# Swapping side chains on a minibinder for a TetR/AcrR regulator

Picture a tryptophan, the largest of the amino acid side chains, set among leucines and isoleucines on a helical surface. It is the landmark of our site on a bacterial TetR/AcrR family transcriptional regulator.

Here is the target: MRTRARLLRALLALLEEGPFEALSVRRICAEAGIGYATFFRHYPDKTALLDDLAADEISELLRESMAVLSRDDPYQACVALCRYVAEREALWRTLLTGGAAPILRETFVEQAREIAAVHGEPIPKGDCPLDLRITFAISATIEVLAWWLGQEDPPAIEDLARYLSRLVIEPTMRLPL

And here is our starting minibinder, 73 residues long: MSKYVTLIIIGLLMFYYVLFARNSKNGLKILRNGAKYLKREIKKTKNPKVKKILKEMLEFIEEMIKRLEEEED

The predicted pose of the binder on its target:
Amino acid sequence: MRTRARLLRALLALLEEGPFEALSVRRICAEAGIGYATFFRHYPDKTALLDDLAADEISELLRESMAVLSRDDPYQACVALCRYVAEREALWRTLLTGGAAPILRETFVEQAREIAAVHGEPIPKGDCPLDLRITFAISATIEVLAWWLGQEDPPAIEDLARYLSRLVIEPTMRLPL
Amino acid sequence: MSKYVTLIIIGLLMFYYVLFARNSKNGLKILRNGAKYLKREIKKTKNPKVKKILKEMLEFIEEMIKRLEEEED
């Protein structure tokens, strides 16, 4: 029970200090106060620990953002998304940039093909297909967040949300379906 | 290969399905397509923790569908 929570907290704290790639399991264990052998009873490697942390954070992000989407305008949904990312900046930098970027692009291409296979309705000439609009919005959102996470002097989250809204949401939502 | 990448993409996909459904005349259709996609991903997923998260997302989408169907009354 407490072992998982200690390891997740330790990883989150260590991401503030340096890149995930440079972390050893021994260092994560030392930070958490957990024995080296005990770690491997819970996780096969440090990537599995990151996967577990990411799953919790992504699930929470979605729940919070969807609640806002149900009641508020698209700009406020973008603010909620950006605020949550900013509260966990080191984690999201790890997840969205660095060595993960090529994998994100490759996985996204596969999932875009799956989305296209699900969307069956013909699109009138000149209209942008829904699957392209959604897949473009996802790709652009990842790029905007990754850009922001890479800035030494990043804009405020209100400005970031405005960029996201103007560059991604407004163009993709205005196109005829 | 890391599974968090898959979670990020599916999470953003669901975020945008909900966003576009709330702001589109075709909202029910968008949500139904999203639910279909999630069902396929749930069947493909081996990891029980990931599968649980995907099922929670599907429950949210299905609740939104139900609410929109009631609003058509």

The binder's first helix lies along that largely hydrophobic surface, while its second and third add flanking contacts, including salt bridges. Every structure and every change in binding you will meet is computed, and none is confirmed by measurement. Each round makes its swaps in the binder and compares the result with the current lead, initially the starting design.

## Tyr4 to Arg

The Tyr4 to Arg variant is predicted to bind the target worse. The binder's Tyr4, early in the first helix, rests against target Leu50, Asp51, Ala54, Leu95 and Ala100. Arginine could pair with the aspartate, but is probably a poor substitute for a ring among the nonpolar neighbors. The variant cannot be placed reliably, so we keep the start.

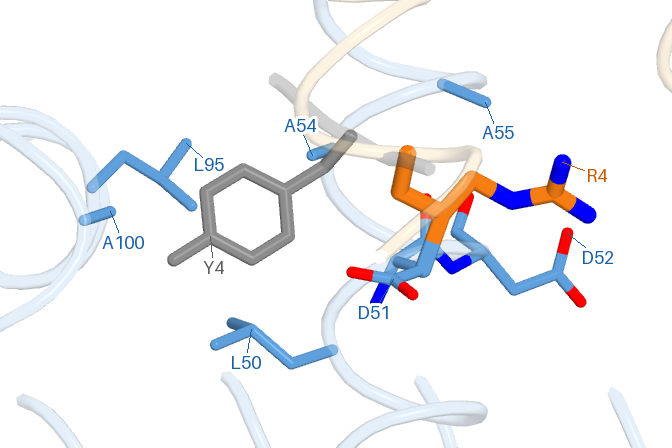
Tyr4 to Arg near target Asp51, Ala54 and Leu95, with the old side chain gray, the new one orange and target residues blue. Throughout, dashed lines are the polar contacts of just the one model drawn; the text counts only contacts that most of the models share.

## Ile8 to Leu and Leu12 to Ile

Together, Ile8 to Leu and Leu12 to Ile are predicted to disfavor binding. The binder's Ile8 meets our landmark, target Trp92, along with Ile58, Leu95 and Leu96, while its Leu12 meets target Ile138 and Ile142. Both swaps merely move a branch point, so shape may matter, but no dependable complex emerges to show how. We drop the pair.

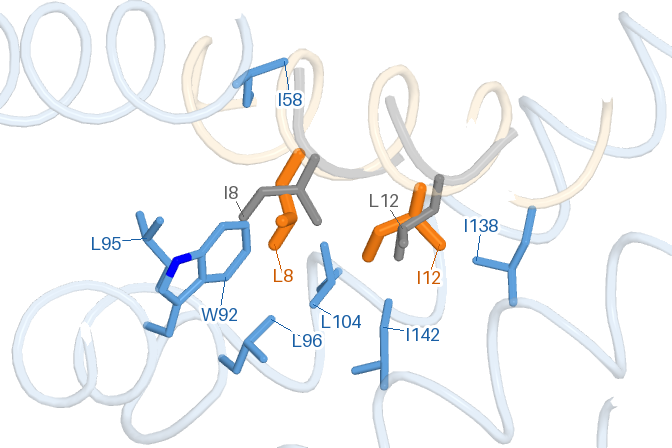
Ile8 to Leu and Leu12 to Ile, with target Ile58, Trp92, Ile138 and Ile142.

## Tyr17 to Gln and Leu19 to Glu

If we swap Tyr17 to Gln and Leu19 to Glu, predicted binding is poorer. The binder's Tyr17 touches target Ile134, and its Leu19 sits among target Leu69, Pro74, Ile169 and Met173. Burying a carboxylate there should be costly, though the new arrangement is uncertain and either swap could contribute. The start stays.

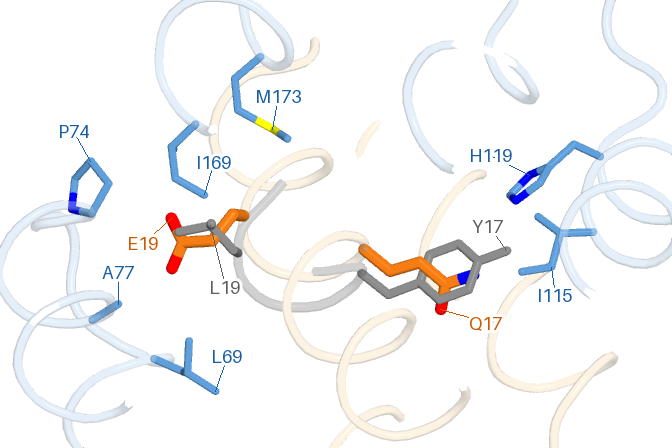
Tyr17 to Gln and Leu19 to Glu, with target Leu69, Pro74, Ile115 and Ile169.

## Phe15 to Tyr and Phe20 to Ile

For Phe15 to Tyr with Phe20 to Ile, the computed call is far worse. The binder's Phe15 nestles against target Ser65, Leu69, Ala77 and Leu81, where an added hydroxyl may not fit. Its Phe20 covers target Arg133, Ile134, Thr172 and Met173. We get no trustworthy placement and cannot separate the swaps, so we discard the variant.

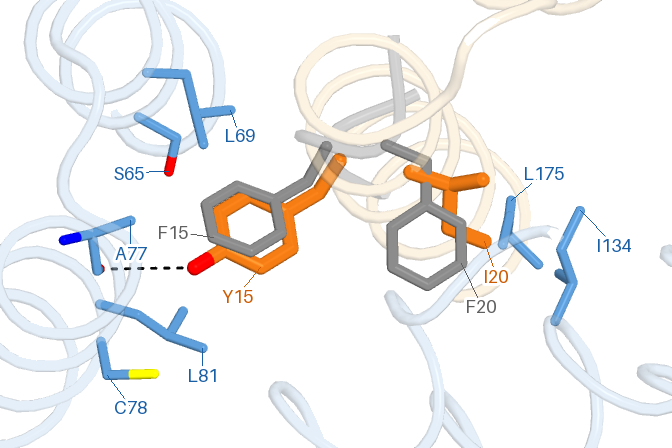
Phe15 to Tyr and Phe20 to Ile, with target Leu69, Ala77, Leu81 and Ile134.

## Thr6 to Ile and Leu19 to Arg

The variant with Thr6 to Ile and Leu19 to Arg is predicted to bind far worse. The binder's Thr6 only grazes target Thr107 and Gln111, so suspicion falls on position 19, where a bulky charge now faces a greasy pocket. That remains an inference, since the modelled complex is unreliable. We keep the start.

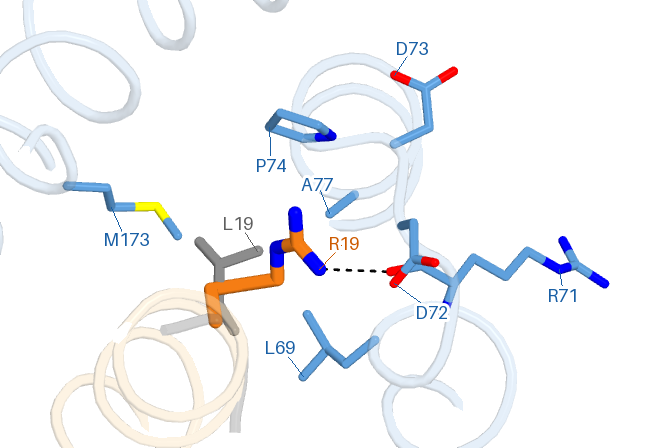
Leu19 to Arg, with target Leu69, Pro74 and Met173.

## Ile10 to Gln and Leu12 to Tyr

Ile10 to Gln with Leu12 to Tyr is expected to disfavor binding. The binder's Ile10 just brushes target Gln111, whereas its Leu12 lies central, against target Ile138 and Ile142. A large, polar-tipped ring may crowd that spot, but the variant's position is too uncertain to tell. The current lead is unchanged.

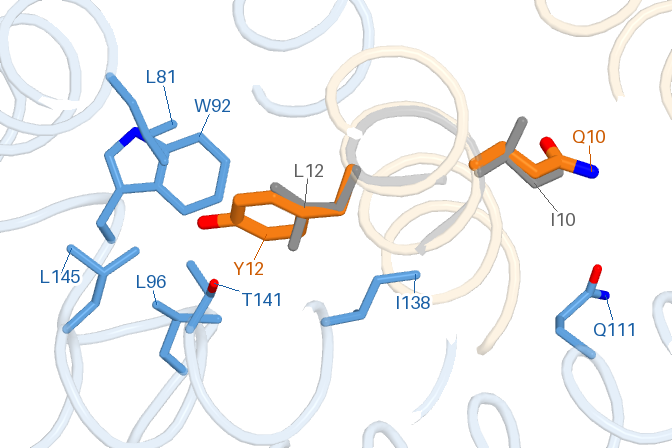
Ile10 to Gln and Leu12 to Tyr, with target Gln111, Ile138 and Thr141.

## Ile8 to Leu

If we swap Ile8 to Leu alone, predicted binding is better, and this becomes the current lead. Leu8 keeps target Trp92 but loses Ile58, Leu95 and Leu96. Further along, the binder's Tyr17 gains target His119 and its Phe20 gains Leu130, while some other contacts fade. Contacts alone don't explain the gain; perhaps leucine, which favors helices, seats this one better. We can also now suspect Leu12 to Ile in the earlier pairing.

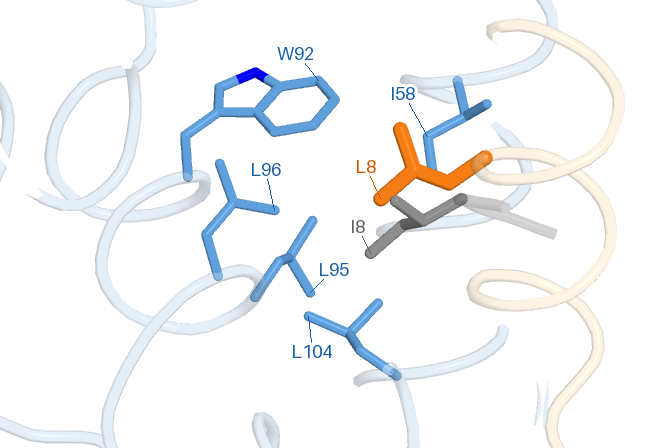
Ile8 to Leu, with target Ile58, Trp92, Leu95 and Leu96.

## Leu19 to Met

For Leu19 to Met, the computed call is far worse. Methionine keeps target Leu69, Pro74 and Ile169 and adds Met173, while the binder's Tyr17 loses target His119. The contacts hardly account for so large a drop. This pocket may prefer leucine's compact branching to a long, flexible chain, and we keep Leu19.

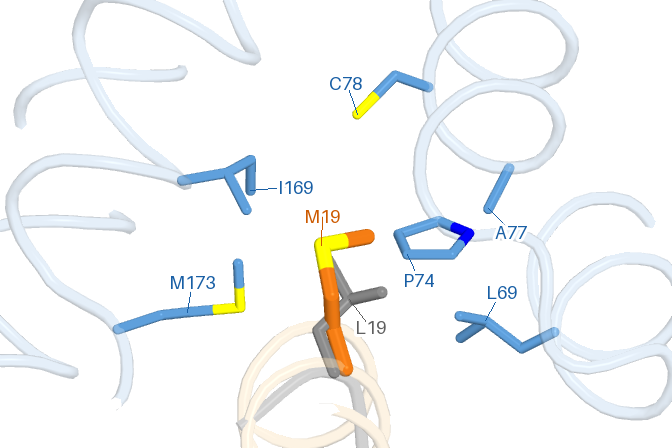
Leu19 to Met, with target Leu69, Pro74, Ile169 and Met173.

## Leu12 to Met

The Leu12 to Met variant is predicted to bind worse. Methionine retains target Ile138 and Ile142 and reaches Thr141, but the binder's Phe20 slips off target Leu130. Considering isoleucine and tyrosine too, I infer that this spot suits leucine's particular shape. Leu12 stays.

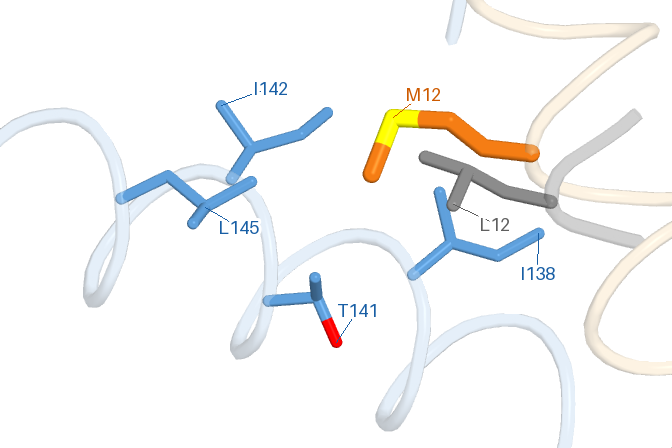
Leu12 to Met, with target Ile138, Thr141 and Ile142.

## Leu7 to Ala and Phe20 to His

Leu7 to Ala with Phe20 to His is predicted to disfavor binding strongly. The binder's Leu7 leans on target Ala55 and Ile58, whereas alanine only skims the surface. Its His20 loses target Arg133 and hydrogen-bonds to the backbone of Thr172, but puts a polar ring beside Leu130 and Ile134. Either loss of hydrophobic cover could matter, and we keep neither swap.

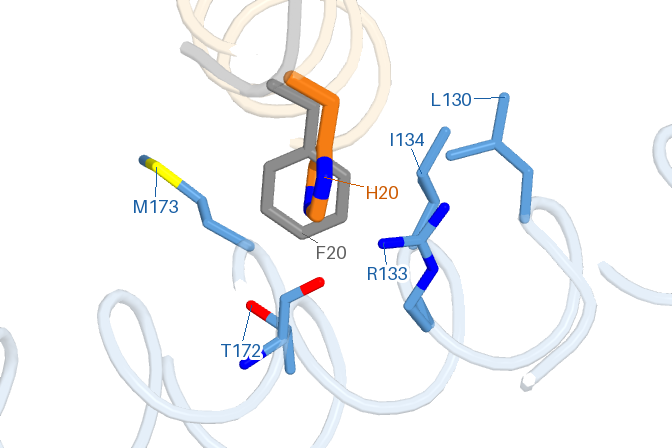
Phe20 to His, with target Leu130, Arg133, Ile134 and Thr172.

## Phe20 to Ile and Arg22 to Lys

If we swap Phe20 to Ile and Arg22 to Lys, predicted binding is better, and both enter the current lead. The binder's Ile20 gives up target Met173 but still covers Leu130, Arg133, Ile134 and Thr172. Its Lys22 preserves arginine's salt bridge to target Asp72 and hydrogen bonds to the backbone of Leu69 and Ser70. We cannot divide the credit. Isoleucine is tolerated here, which casts suspicion on Phe15 to Tyr earlier, although the background differs.

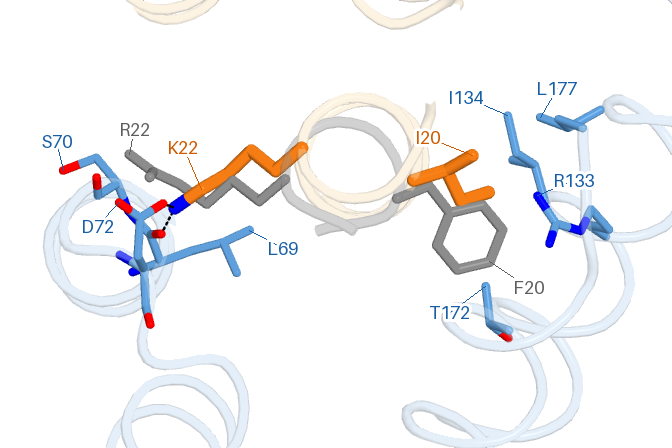
Phe20 to Ile and Arg22 to Lys, with target Leu69, Asp72, Arg133 and Ile134.

## Val5 to Ala and Tyr37 to Phe

For Val5 to Ala with Tyr37 to Phe, the computed call is better, and we carry both forward. The binder's Ala5 lets go of target Ile103 but keeps Leu104 and Thr107. In its second helix, Phe37 loses tyrosine's hydrogen bond to target Gln111 yet stays against Glu114, Ile115 and Val118. Trimming may let the binder settle, as its Lys3 now reaches target Asp51 and its Met64 reaches Ser70, but neither swap is tested alone.

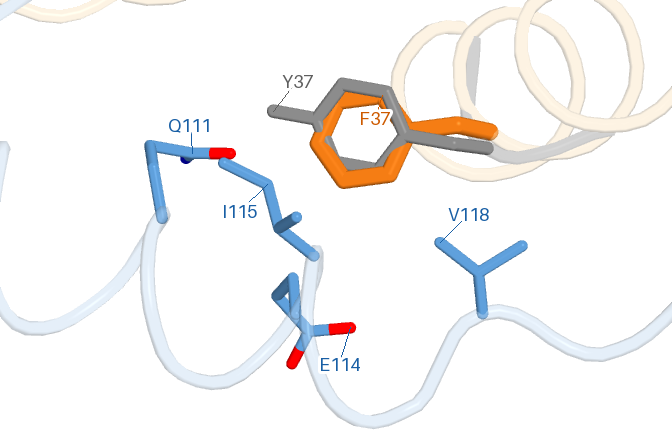
Tyr37 to Phe, with target Gln111, Glu114, Ile115 and Val118.

## Tyr4 to Arg and Phe60 to Leu

The variant with Tyr4 to Arg and Phe60 to Leu is predicted to bind far worse. The arginine forms a salt bridge with target Asp51 but abandons Ile58 and Leu95. In the binder's third helix, Leu60 keeps target Met66 and loses Ala67. The bridge apparently cannot repay the lost nonpolar contact, so the current lead stands.

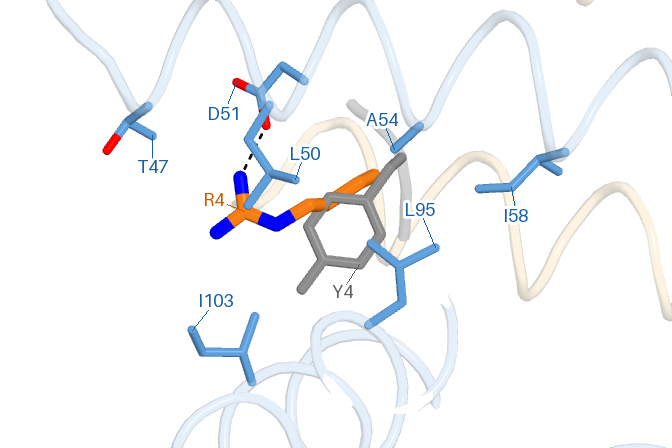
Tyr4 to Arg, with target Asp51, Ala54, Ile58 and Leu95.

## Ser2 to Lys and Met64 to Glu

Ser2 to Lys with Met64 to Glu has a roughly neutral influence on predicted binding. At the binder's tip, Lys2 trades a glancing touch on target Ile103 for salt bridges to Glu106 and Glu110. Its Glu64 hydrogen-bonds to target Ser70, where methionine simply rested. Water probably competes for such peripheral interactions, and we adopt neither swap.

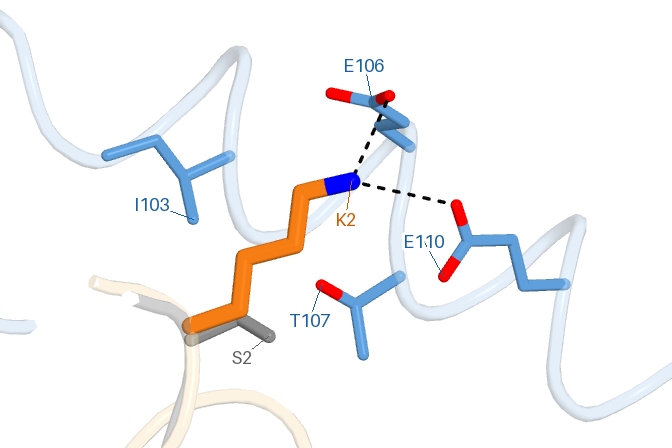
Ser2 to Lys, with target Ile103, Glu106 and Glu110.

## Asn26 to His

If we swap Asn26 to His, predicted binding is far poorer. Asn26, in the loop after the binder's first helix, hydrogen-bonds to the backbone of target Leu177. Histidine makes no lasting contact, and the binder's Ser24 loses its own bond to that backbone. The small amide may help position the loop, and we retain it.

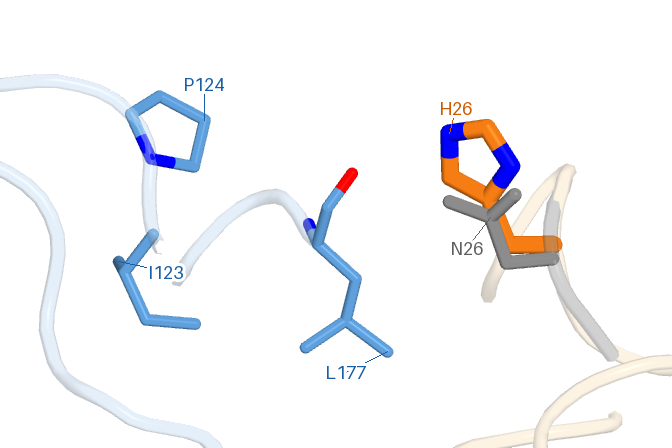
Asn26 to His, with target Ile123, Pro124 and Leu177.

## Tyr4 to Arg and Asn26 to His

For Tyr4 to Arg with Asn26 to His, the computed call is far worse. This time the binder's His26 does bond to the backbone of target Leu177, and touches Ile123 and Pro124, so that bond cannot be the whole story. The arginine again bridges to target Asp51 while leaving Ile58 and Leu95. Each swap also fares poorly alone, and the current lead stands.

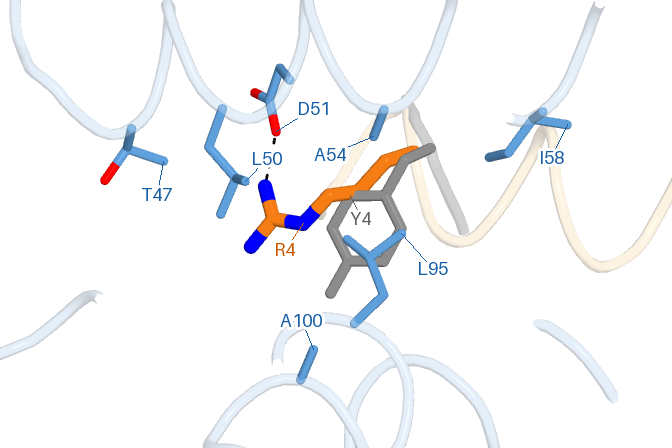
Tyr4 to Arg, with target Leu50, Asp51, Ile58 and Leu95.

## What this target wants

Our best design carries Val5 to Ala, Ile8 to Leu, Phe20 to Ile, Arg22 to Lys and Tyr37 to Phe. Its interface is modelled with confidence, and it is predicted to bind far better than the start.

Here is its sequence: MSKYATLLIIGLLMFYYVLIAKNSKNGLKILRNGAKFLKREIKKTKNPKVKKILKEMLEFIEEMIKRLEEEED

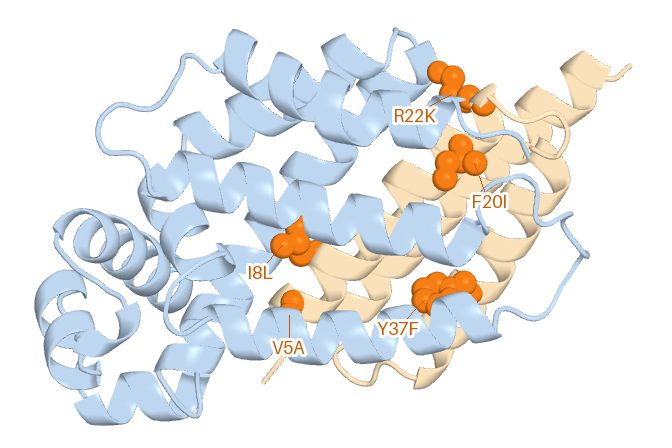
The final complex, with the target pale blue, the binder pale orange and side chains that differ from the start as orange spheres.

The predictions favor a closely fitted hydrophobic first helix. They prefer leucine at binder position 8 against target Trp92, at 12 against Ile138 and Ile142, and at 19 against Leu69, Pro74 and Ile169. They favor tyrosine at binder position 4 and, less certainly because the swaps are paired, retaining Leu7, Phe15 and Tyr17.

Around that core, the favored binder has small Ala5, nonpolar Ile20 and Phe37, and Lys22 and Asn26 to hydrogen-bond with the target's backbone. The predictions argue against charge at binder positions 4 and 19, methionine at 12 or 19, and histidine at 26, and they give little reason to add salt bridges at the rim. Here, fit seems to matter more than extra contacts.